Target, the Killer protein from Betaproteobacteria: MVKTFRHKGLQKFFESGSLAGVQPHHAARLRMQLAALDTAQEIEDMSIPGFRLHPLKGREKGRWSIWVNGSWRLTFEFRDGDAYVLDYEDYH

Starting antibody Fv: VH: QVQLVQSGAEVKKPGSSVKVSCKAFGGSISSFSISWVRQAPGQGLEWMGRIISMLGDINYAQKFQGRVTLIADKSTNTAYMELSSLRSEDTAVYYCAGFNNLLPDFPGSIWGQGTMVTVSS VL: DIQMTQSPSSLSASVGDRVTITCRASQGIDDDLAWYQQKPEKAPKSLIYAASILASGVPSRFSGSGSGTDFTLTISSLQPEDFATYYCQQNDSSVSTFGGGTKVEIK

Computed backbone of the complex, before any changes:
């Protein structure tokens, strides 16, 4: 299940549907990716074609990344079927 | 389709408490942001508070702070609103409303049928 | 708390009329505004969220616009089933608030 957010705009998107803090053309994909995270039982459930799931390194060790669009990523910690500290980042 | 079904009407004396239930069918209560909204006879909608059980997030309107308690019980798939120290101006219909932005059909908020609470001496 | 000023408080209109209802927030709320329809002795029904997104099953004659502080609900051609009270709600703050409502009546 989705549990906590680092990104406030993504949190508002999840809670009320507000697009103010996300790229509006990412909305459909973010909904799909968040729904997948909410139902995932183990991290391998996120190995979906086109998501480009990979672990982060260095300062972000213990976090995972999936590709949203262009330079944008959805990043999170995942443990015991739950997703934590969700962030929505432009990696350009 | 998810539905919210509320407990039945109640008549209460001033100074007592009321606990209104809101049971989810066709989905998990934990997947929703649950708001509580009341409407006094002939009046508008008044937001009381919100619970997002999966996030552990509870917020109350300042007017109700200290008198209202919101609970979500995953084991019974039911949300509760408890209002204490009742007075005659608390006479209203009490609604629960659920929002889940991850639902594929975009239904907006889903509302319970309402619970009439009458506070009379 | 963010105050929501809804206007008019009531209006009379005929079937086929274009109806416009406004909501003003006391501070910026981005697009985090919802619209509801309520008929007598019924629970409210979701019309619009995020200022402009139609909820599933809502007829296309309903539309929402605005951002920041000023928001509008429009019914392009009023139908008999649209005579109801309409409410806006802001969800930008952790403490949400409703507008005072607009009653739409038969002229």
């Amino acid at each position: 299940m989705v549990k906590t957010f680092r990104h406030k705009g993504l949190q508002k998107f999840f809670e009320s549907g507000s697009l103010a803090g996300v790229q509006p053309h990412h909305a459909a994909r973010l909904r799909m990716q968040l729904a997948a995270l909410d139902t995932a039982q183990e991290i391998e459930d996120m190995s979906i074609p086109g998501f480009r799931l990979h672990p982060l390194k260095g300062r972000e060790k213990g976090r995972w990344s999936i590709w949203v669009n262009g330079s944008w990523r959805l990043t999170f910690e995942f443990r015991d079927g739950d997703a934590y500290v969700l962030d929505y980042e432009d990696y350009h | 389709q998810v539905q919210l079904v509320q407990s039945g009407a109640e008549v209460k004396k001033p100074g007592s408490s009321v606990k209104v239930s809101c049971k989810a069918f066709g989905g998990s209560i934990s997947s929703f942001s649950i708001s509580w909204v009341r409407q006094a006879p002939g009046q508008g909608l008044e937001w009381m508070g919100r619970i997002i059980s999966m996030l552990g997030d509870i917020n109350y309107a300042q007017k109700f702070q200290g008198r209202v308690t919101l609970i979500a019980d995953k084991s019974t798939n039911t949300a509760y609103m408890e209002l204490s120290s009742l007075r005659s101006e608390d006479t209203a219909v009490y609604y629960c409303a659920g929002f889940n932005n991850l639902l594929p059909d975009f239904p907006g908020s889903i509302w319970g049928q309402g619970t009439m609470v009458t506070v009379s001496s | 708390d963010i105050q929501m000023t809804q206007s008019p408080s009531s209006l009379s209109a005929s079937v086929g009329d274009r109806v416009t209802i406004t909501c003003r927030a006391s501070q910026g709320i981005d697009d985090d505004l919802a619209w509801y329809q309520q008929k007598p002795e019924k629970a409210p029904k979701s019309l619009i969220y995020a200022a402009s997104i139609l909820a599933s099953g809502v007829p296309s004659r309903f539309s929402g616009s605005g951002s920041g502080t000023d928001f509008t609900l429009t019914i392009s051609s009023l139908q008999p089933e649209d005579f109801a009270t309409y409410y806006c709600q802001q969800n930008d703050s952790s403490v949400s608030t409703f507008g005072g409502g607009t009653k739409v009546e038969i002229k």

The site comprised the target's N-terminal residues M1 to F5, a helix spanning Q11 to S16, the following loop from G17 to A20, and a helical face bearing R31, L34, A35 and D38. Antibody residues are marked HC (heavy chain) or LC (light chain) and numbered sequentially along each chain; unmarked residues belong to the target. All structures and binding outcomes came from a predictive model, and none was measured. Each trial was built on and compared with the working design, the best up to that point.

## Trial 1: HC M54S and P104V

HC M54 in CDR-H2 rested against M1 and F14, while HC P104 in CDR-H3 grazed R31. Together, the mutations were predicted to boost binding greatly, and both entered the working design. The serine only brushed M1, V2, K3 and F14, the valine made no lasting contact, and LC D32 gained a salt bridge to K12. Relief of crowding or a more flexible CDR-H3 may have helped, but neither mutation could be credited individually.

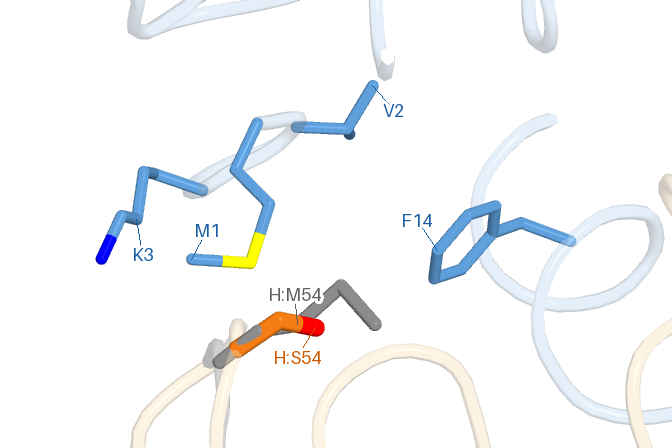
HC M54S near M1, V2, K3 and F14, with the old side chain gray, the new one orange and target residues blue. Here and below, any dashes link polar atoms that lie close in one sampled model; a bond that most other predictions lack is treated as absent in the text.

## Trial 2: HC N101Y

HC N101 in CDR-H3 hydrogen-bonded to the F13 backbone and, through its own backbone, to R31. Computed binding went down with tyrosine. The ring lay against F13, G17 and R31, and the bond to R31 survived, but the added packing apparently could not replace the lost bond to F13.

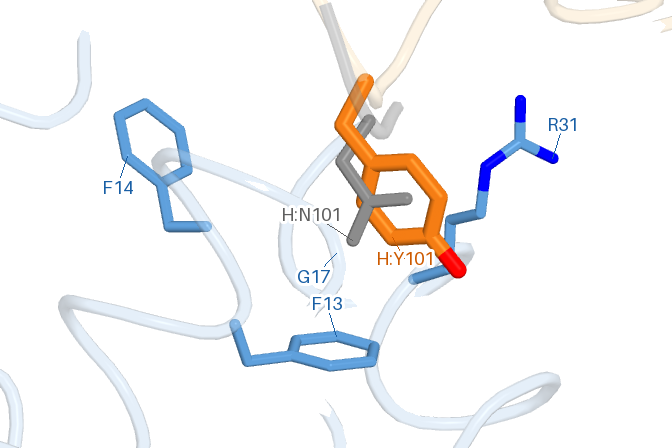
HC N101Y with F13, F14, G17 and R31.

## Trial 3: HC-independent contact, LC D31V

LC D31 in CDR-L1 sat against S18 and hydrogen-bonded to both S18 and the L19 backbone. Valine was computed to be highly unfavorable. No reliable binding geometry emerged, plausibly because a hydrocarbon side chain cannot accept these bonds.

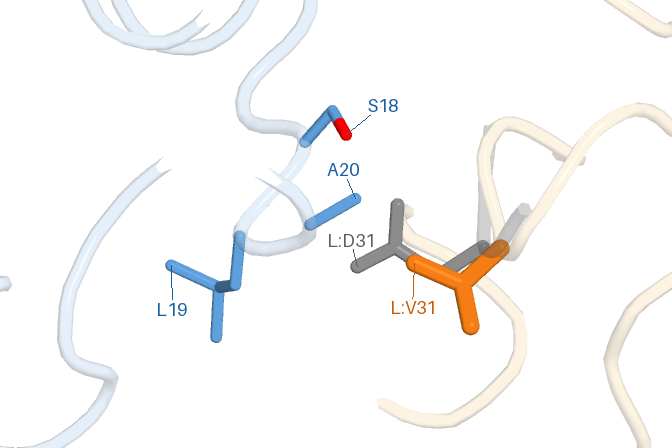
LC D31V laid onto the earlier design's pose, beside S18, L19 and A20.

## Trial 4: LC D32Y

The neighboring LC D32 formed a salt bridge with K12, hydrogen-bonded to S16 and touched S18. Its replacement was predicted to diminish binding sharply, and the antibody could not be placed with confidence. A bulky, neutral ring probably suited this polar patch poorly.

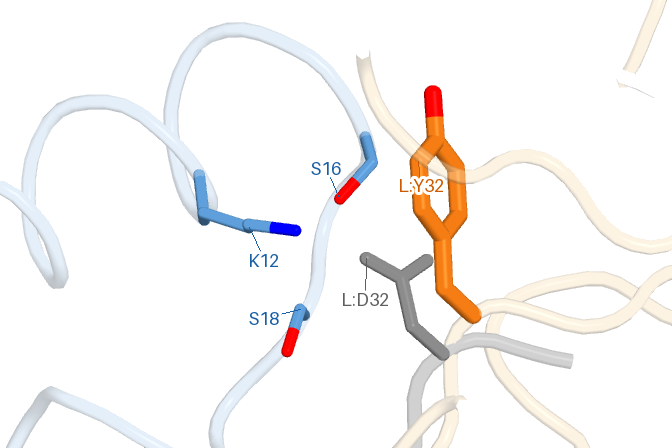
LC D32Y with K12, S16 and S18.

## Trial 5: HC S54W

HC S54 lay at the limit of contact with M1, V2, K3 and F14. With tryptophan there, computed binding went down steeply. The arrangement of the complex became uncertain, suggesting too little room for an indole beside the target's N-terminus.

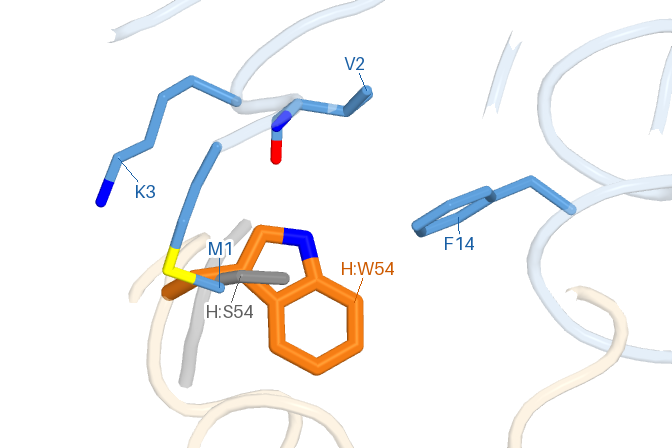
HC S54W with M1, V2, K3 and F14.

## Trial 6: HC D57T

HC D57 in CDR-H2 held a negative charge close to that of E15. Threonine was computed to be favorable and joined the working design. It made no persistent contact, and the salt bridge between LC D32 and K12 disappeared, so the benefit most likely came from removing repulsion.

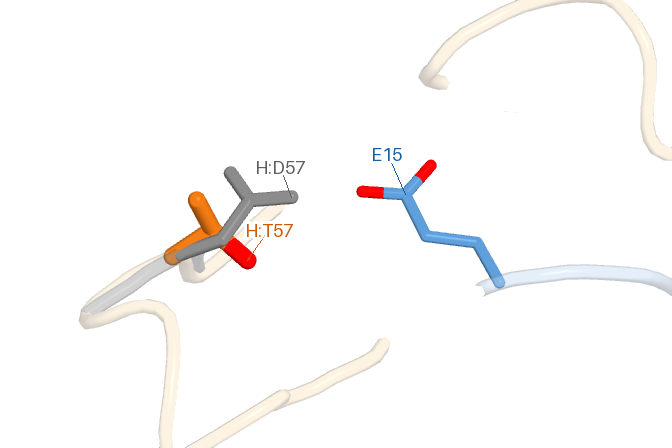
HC D57T beside E15.

## Trial 7: LC I53N

LC I53 in CDR-L2 leaned on L19. The mutation was predicted to diminish binding. Asparagine did not stay in touch with the target, consistent with a polar amide being a poorer partner for an exposed leucine.

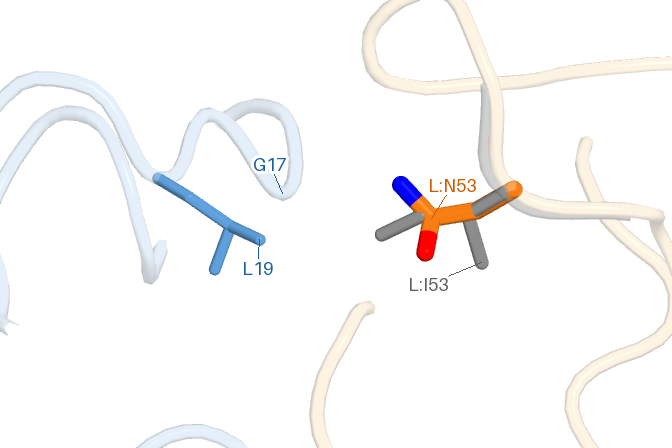
LC I53N with G17 and L19.

## Trial 8: HC L102A and V104L

In CDR-H3, HC L102 nestled among F14, L34, A35 and D38, while HC V104 skimmed R31. The pair proved strongly unfavorable in the computation and yielded no dependable complex. Alanine probably left a largely hydrophobic pocket unfilled, although the larger residue at HC 104 may also have contributed.

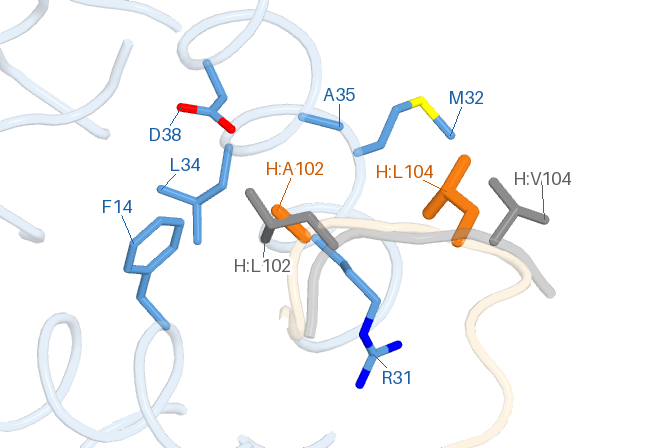
HC L102A and V104L with F14, R31, M32, L34, A35 and D38.

## Trial 9: LC D31P

Proline replaced LC D31, the hydrogen-bonding partner of S18 and the L19 backbone. Computed binding fell far below that of the working design, and the model settled on no clear orientation. Like valine, proline lacks a side-chain acceptor, and it may also have distorted CDR-L1.

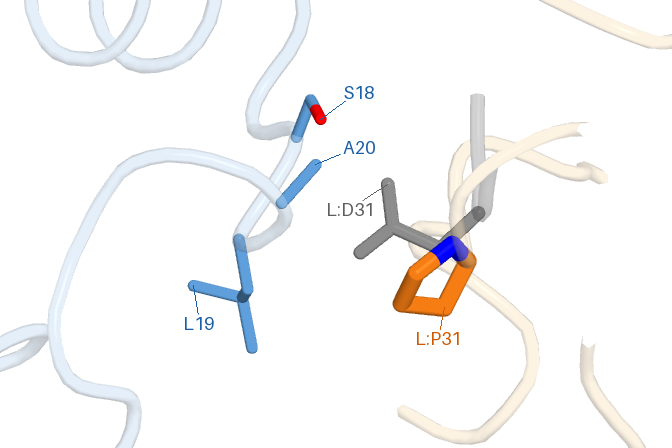
LC D31P with S18, L19 and A20.

## Trial 10: HC L55E

HC L55 in CDR-H2 lay across K3, F5, F14 and E15. Glutamate was computed to be unfavorable. It gained a hydrogen bond to Q11 and still touched F14 and E15, but lost K3 and F5. Reduced nonpolar packing and a negative charge beside E15 probably outweighed the new bond.

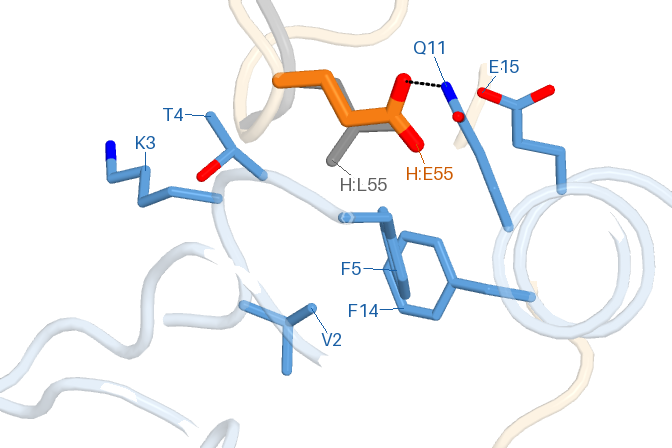
HC L55E with K3, F5, Q11, F14 and E15.

## Trial 11: HC S30T

HC S30 in CDR-H1 made only glancing contact with M1. Threonine left predicted binding essentially unchanged and was not adopted. Its contact with M1 was equally faint, so the extra methyl group seemed to matter little at this edge.

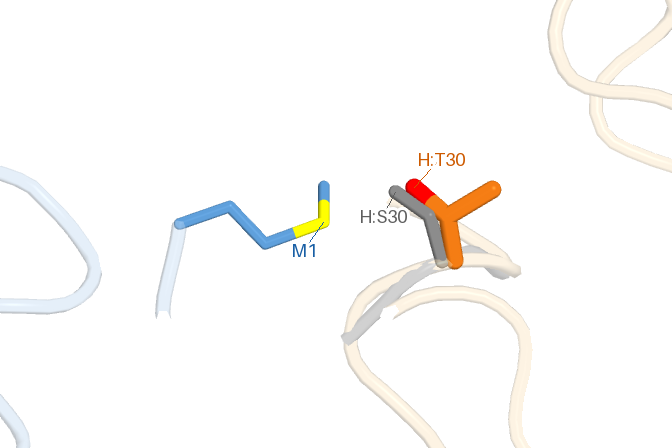
HC S30T beside M1.

## Trial 12: HC F106Q

HC F106 in CDR-H3 had no consistent contact with the target. Computed binding went up with glutamine, which was carried into the working design. The new residue also stayed clear of the target, but HC F99 now reached G17 and HC V104 settled against R31. The effect was presumably indirect, through the shape of the loop.

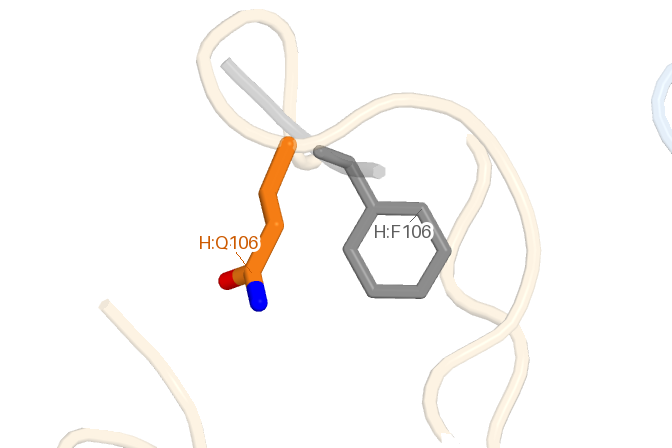
HC F106Q, with no target residue close enough to be drawn.

## Trial 13: HC T57D and L102F

HC T57 lacked a regular target partner, whereas HC L102 occupied the pocket lined by F14, L34, A35 and D38. The combination was predicted to diminish binding substantially. Aspartate restored the like charge near E15, and phenylalanine met the same residues as leucine. Repulsion was a likely contributor, but this trial alone could not separate the effects.

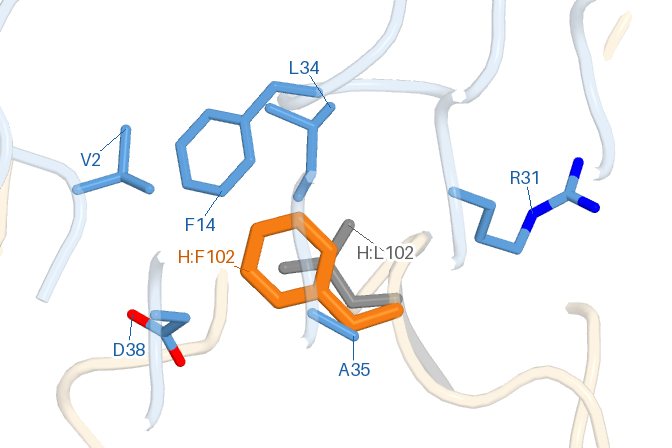
HC L102F with V2, F14, R31, L34, A35 and D38.

## Trial 14: LC Y49D

The framework residue LC Y49 lay against G17. Aspartate brought a large drop in computed binding. It failed to engage the target, and HC F99 also lost G17. Glycine leaves the backbone exposed to flat rings, and the tyrosine may have both covered it and supported CDR-H3.

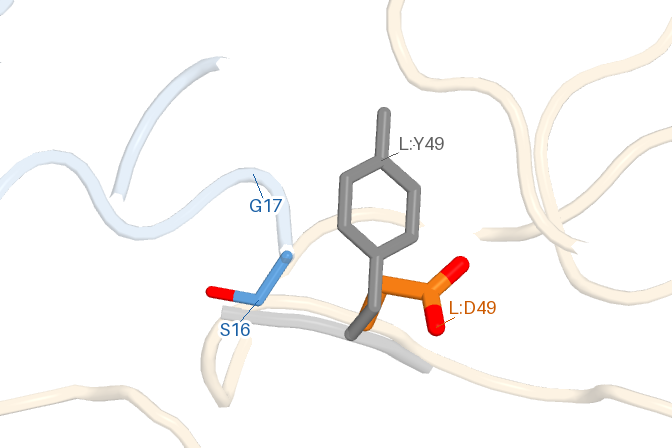
LC Y49D with S16 and G17.

## Trial 15: HC L102F

HC L102, in contact with F14, L34, A35 and D38, was this time mutated alone. The change was computed to be unfavorable, though less so than in trial 13, implicating HC T57D in that larger loss. Phenylalanine kept the same partners, so the contacts did not explain the decline; the rigid ring may simply have fitted less well.

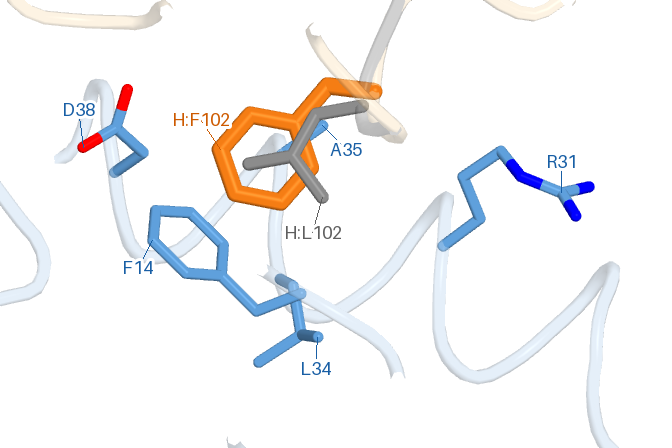
HC L102F with F14, R31, L34, A35 and D38.

## Trial 16: LC D30F

LC D30 in CDR-L1 rested on A20. Phenylalanine was predicted to diminish binding severely. It found no stable partner, the antibody shifted on the target, and the backbone bond from HC N101 to R31 was lost. The ring was perhaps too large for the original arrangement.

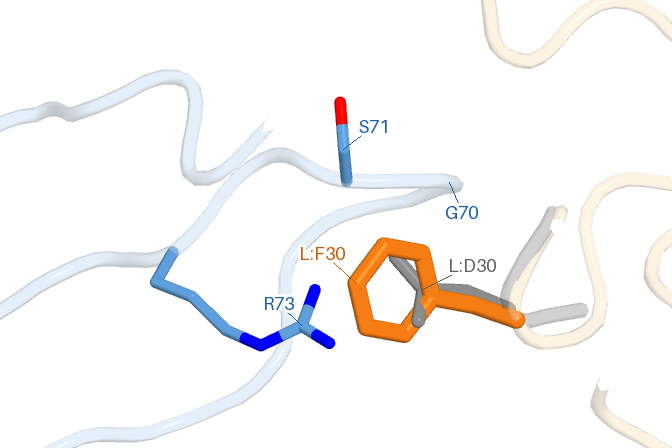
LC D30F, with the old binder laid onto the new pose, near G70, S71 and R73.

## Trial 17: HC F99I

HC F99 in CDR-H3 covered E15, S16 and G17. Computed binding went down markedly with isoleucine, which only grazed E15 and S16. The shorter, branched side chain apparently could not span the end of the helix as the ring had.

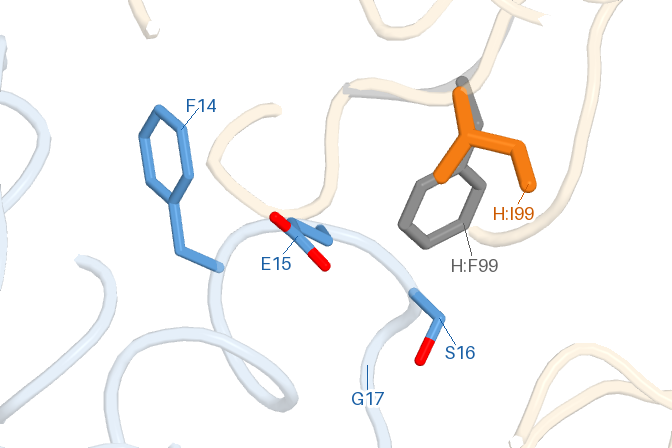
HC F99I with F14, E15, S16 and G17.

## Trial 18: HC S54P

HC S54 by now sat against M1. Proline was computed to be very unfavorable, leaving the binding mode unresolved. Since proline is small, bulk seemed a less likely cause than its constraint on the CDR-H2 backbone.

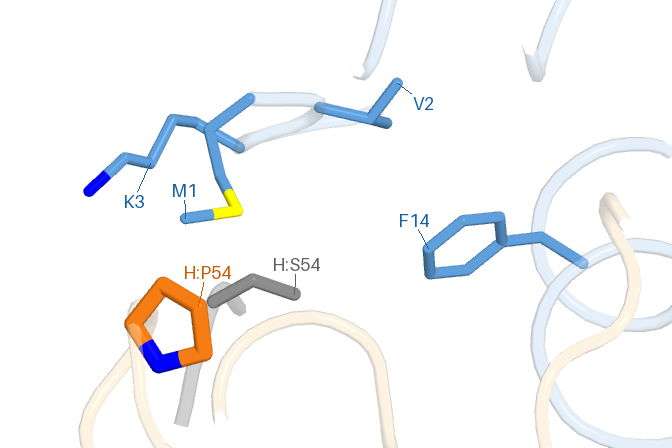
HC S54P laid onto the earlier design's pose, near M1, V2, K3 and F14.

## The final design and the target's preferences

The best design, from trial 12, carried HC M54S, D57T, P104V and F106Q. Its interface was modelled with confidence, and its predicted binding far exceeded that of the starting antibody.

Final sequence: VH: QVQLVQSGAEVKKPGSSVKVSCKAFGGSISSFSISWVRQAPGQGLEWMGRIISSLGTINYAQKFQGRVTLIADKSTNTAYMELSSLRSEDTAVYYCAGFNNLLVDQPGSIWGQGTMVTVSS VL: DIQMTQSPSSLSASVGDRVTITCRASQGIDDDLAWYQQKPEKAPKSLIYAASILASGVPSRFSGSGSGTDFTLTISSLQPEDFATYYCQQNDSSVSTFGGGTKVEIK

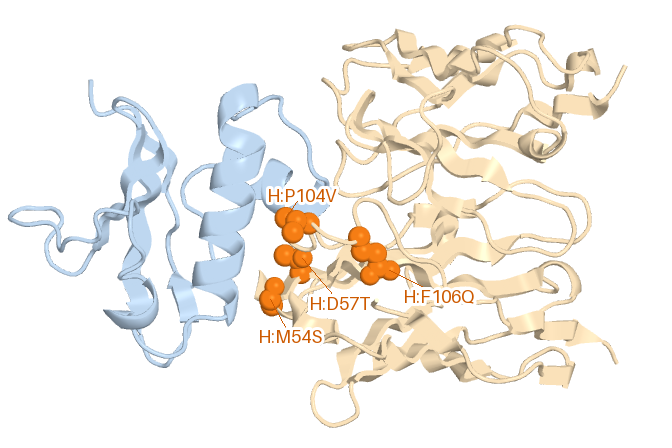
The whole final complex, with the target pale blue, the antibody pale orange and side chains that differ from the start as orange spheres.

The predictions favored aliphatic side chains on the target's nonpolar surfaces: leucine at HC 102 between F14 and L34, leucine at HC 55 over F5 and F14, and isoleucine at LC 53 near L19. Around G17 they favored the aromatic rings of HC F99 and LC Y49. Compact polar residues suited the hydrogen-bonding positions, with HC N101 meeting the F13 backbone and LC D31 and D32 meeting S16, S18 and the L19 backbone. LC D92 paired with K12 but was never varied.

Away from these anchors, the predictions favored a neutral residue at HC 57 and glutamine over phenylalanine at HC 106, while serine at HC 54 and valine at HC 104 were supported as a pair. They argued against negative charge near E15, tryptophan or proline at HC 54, an aromatic ring at HC 101 or 102, and bulky or nonpolar replacements for the aspartates at LC 30 to 32.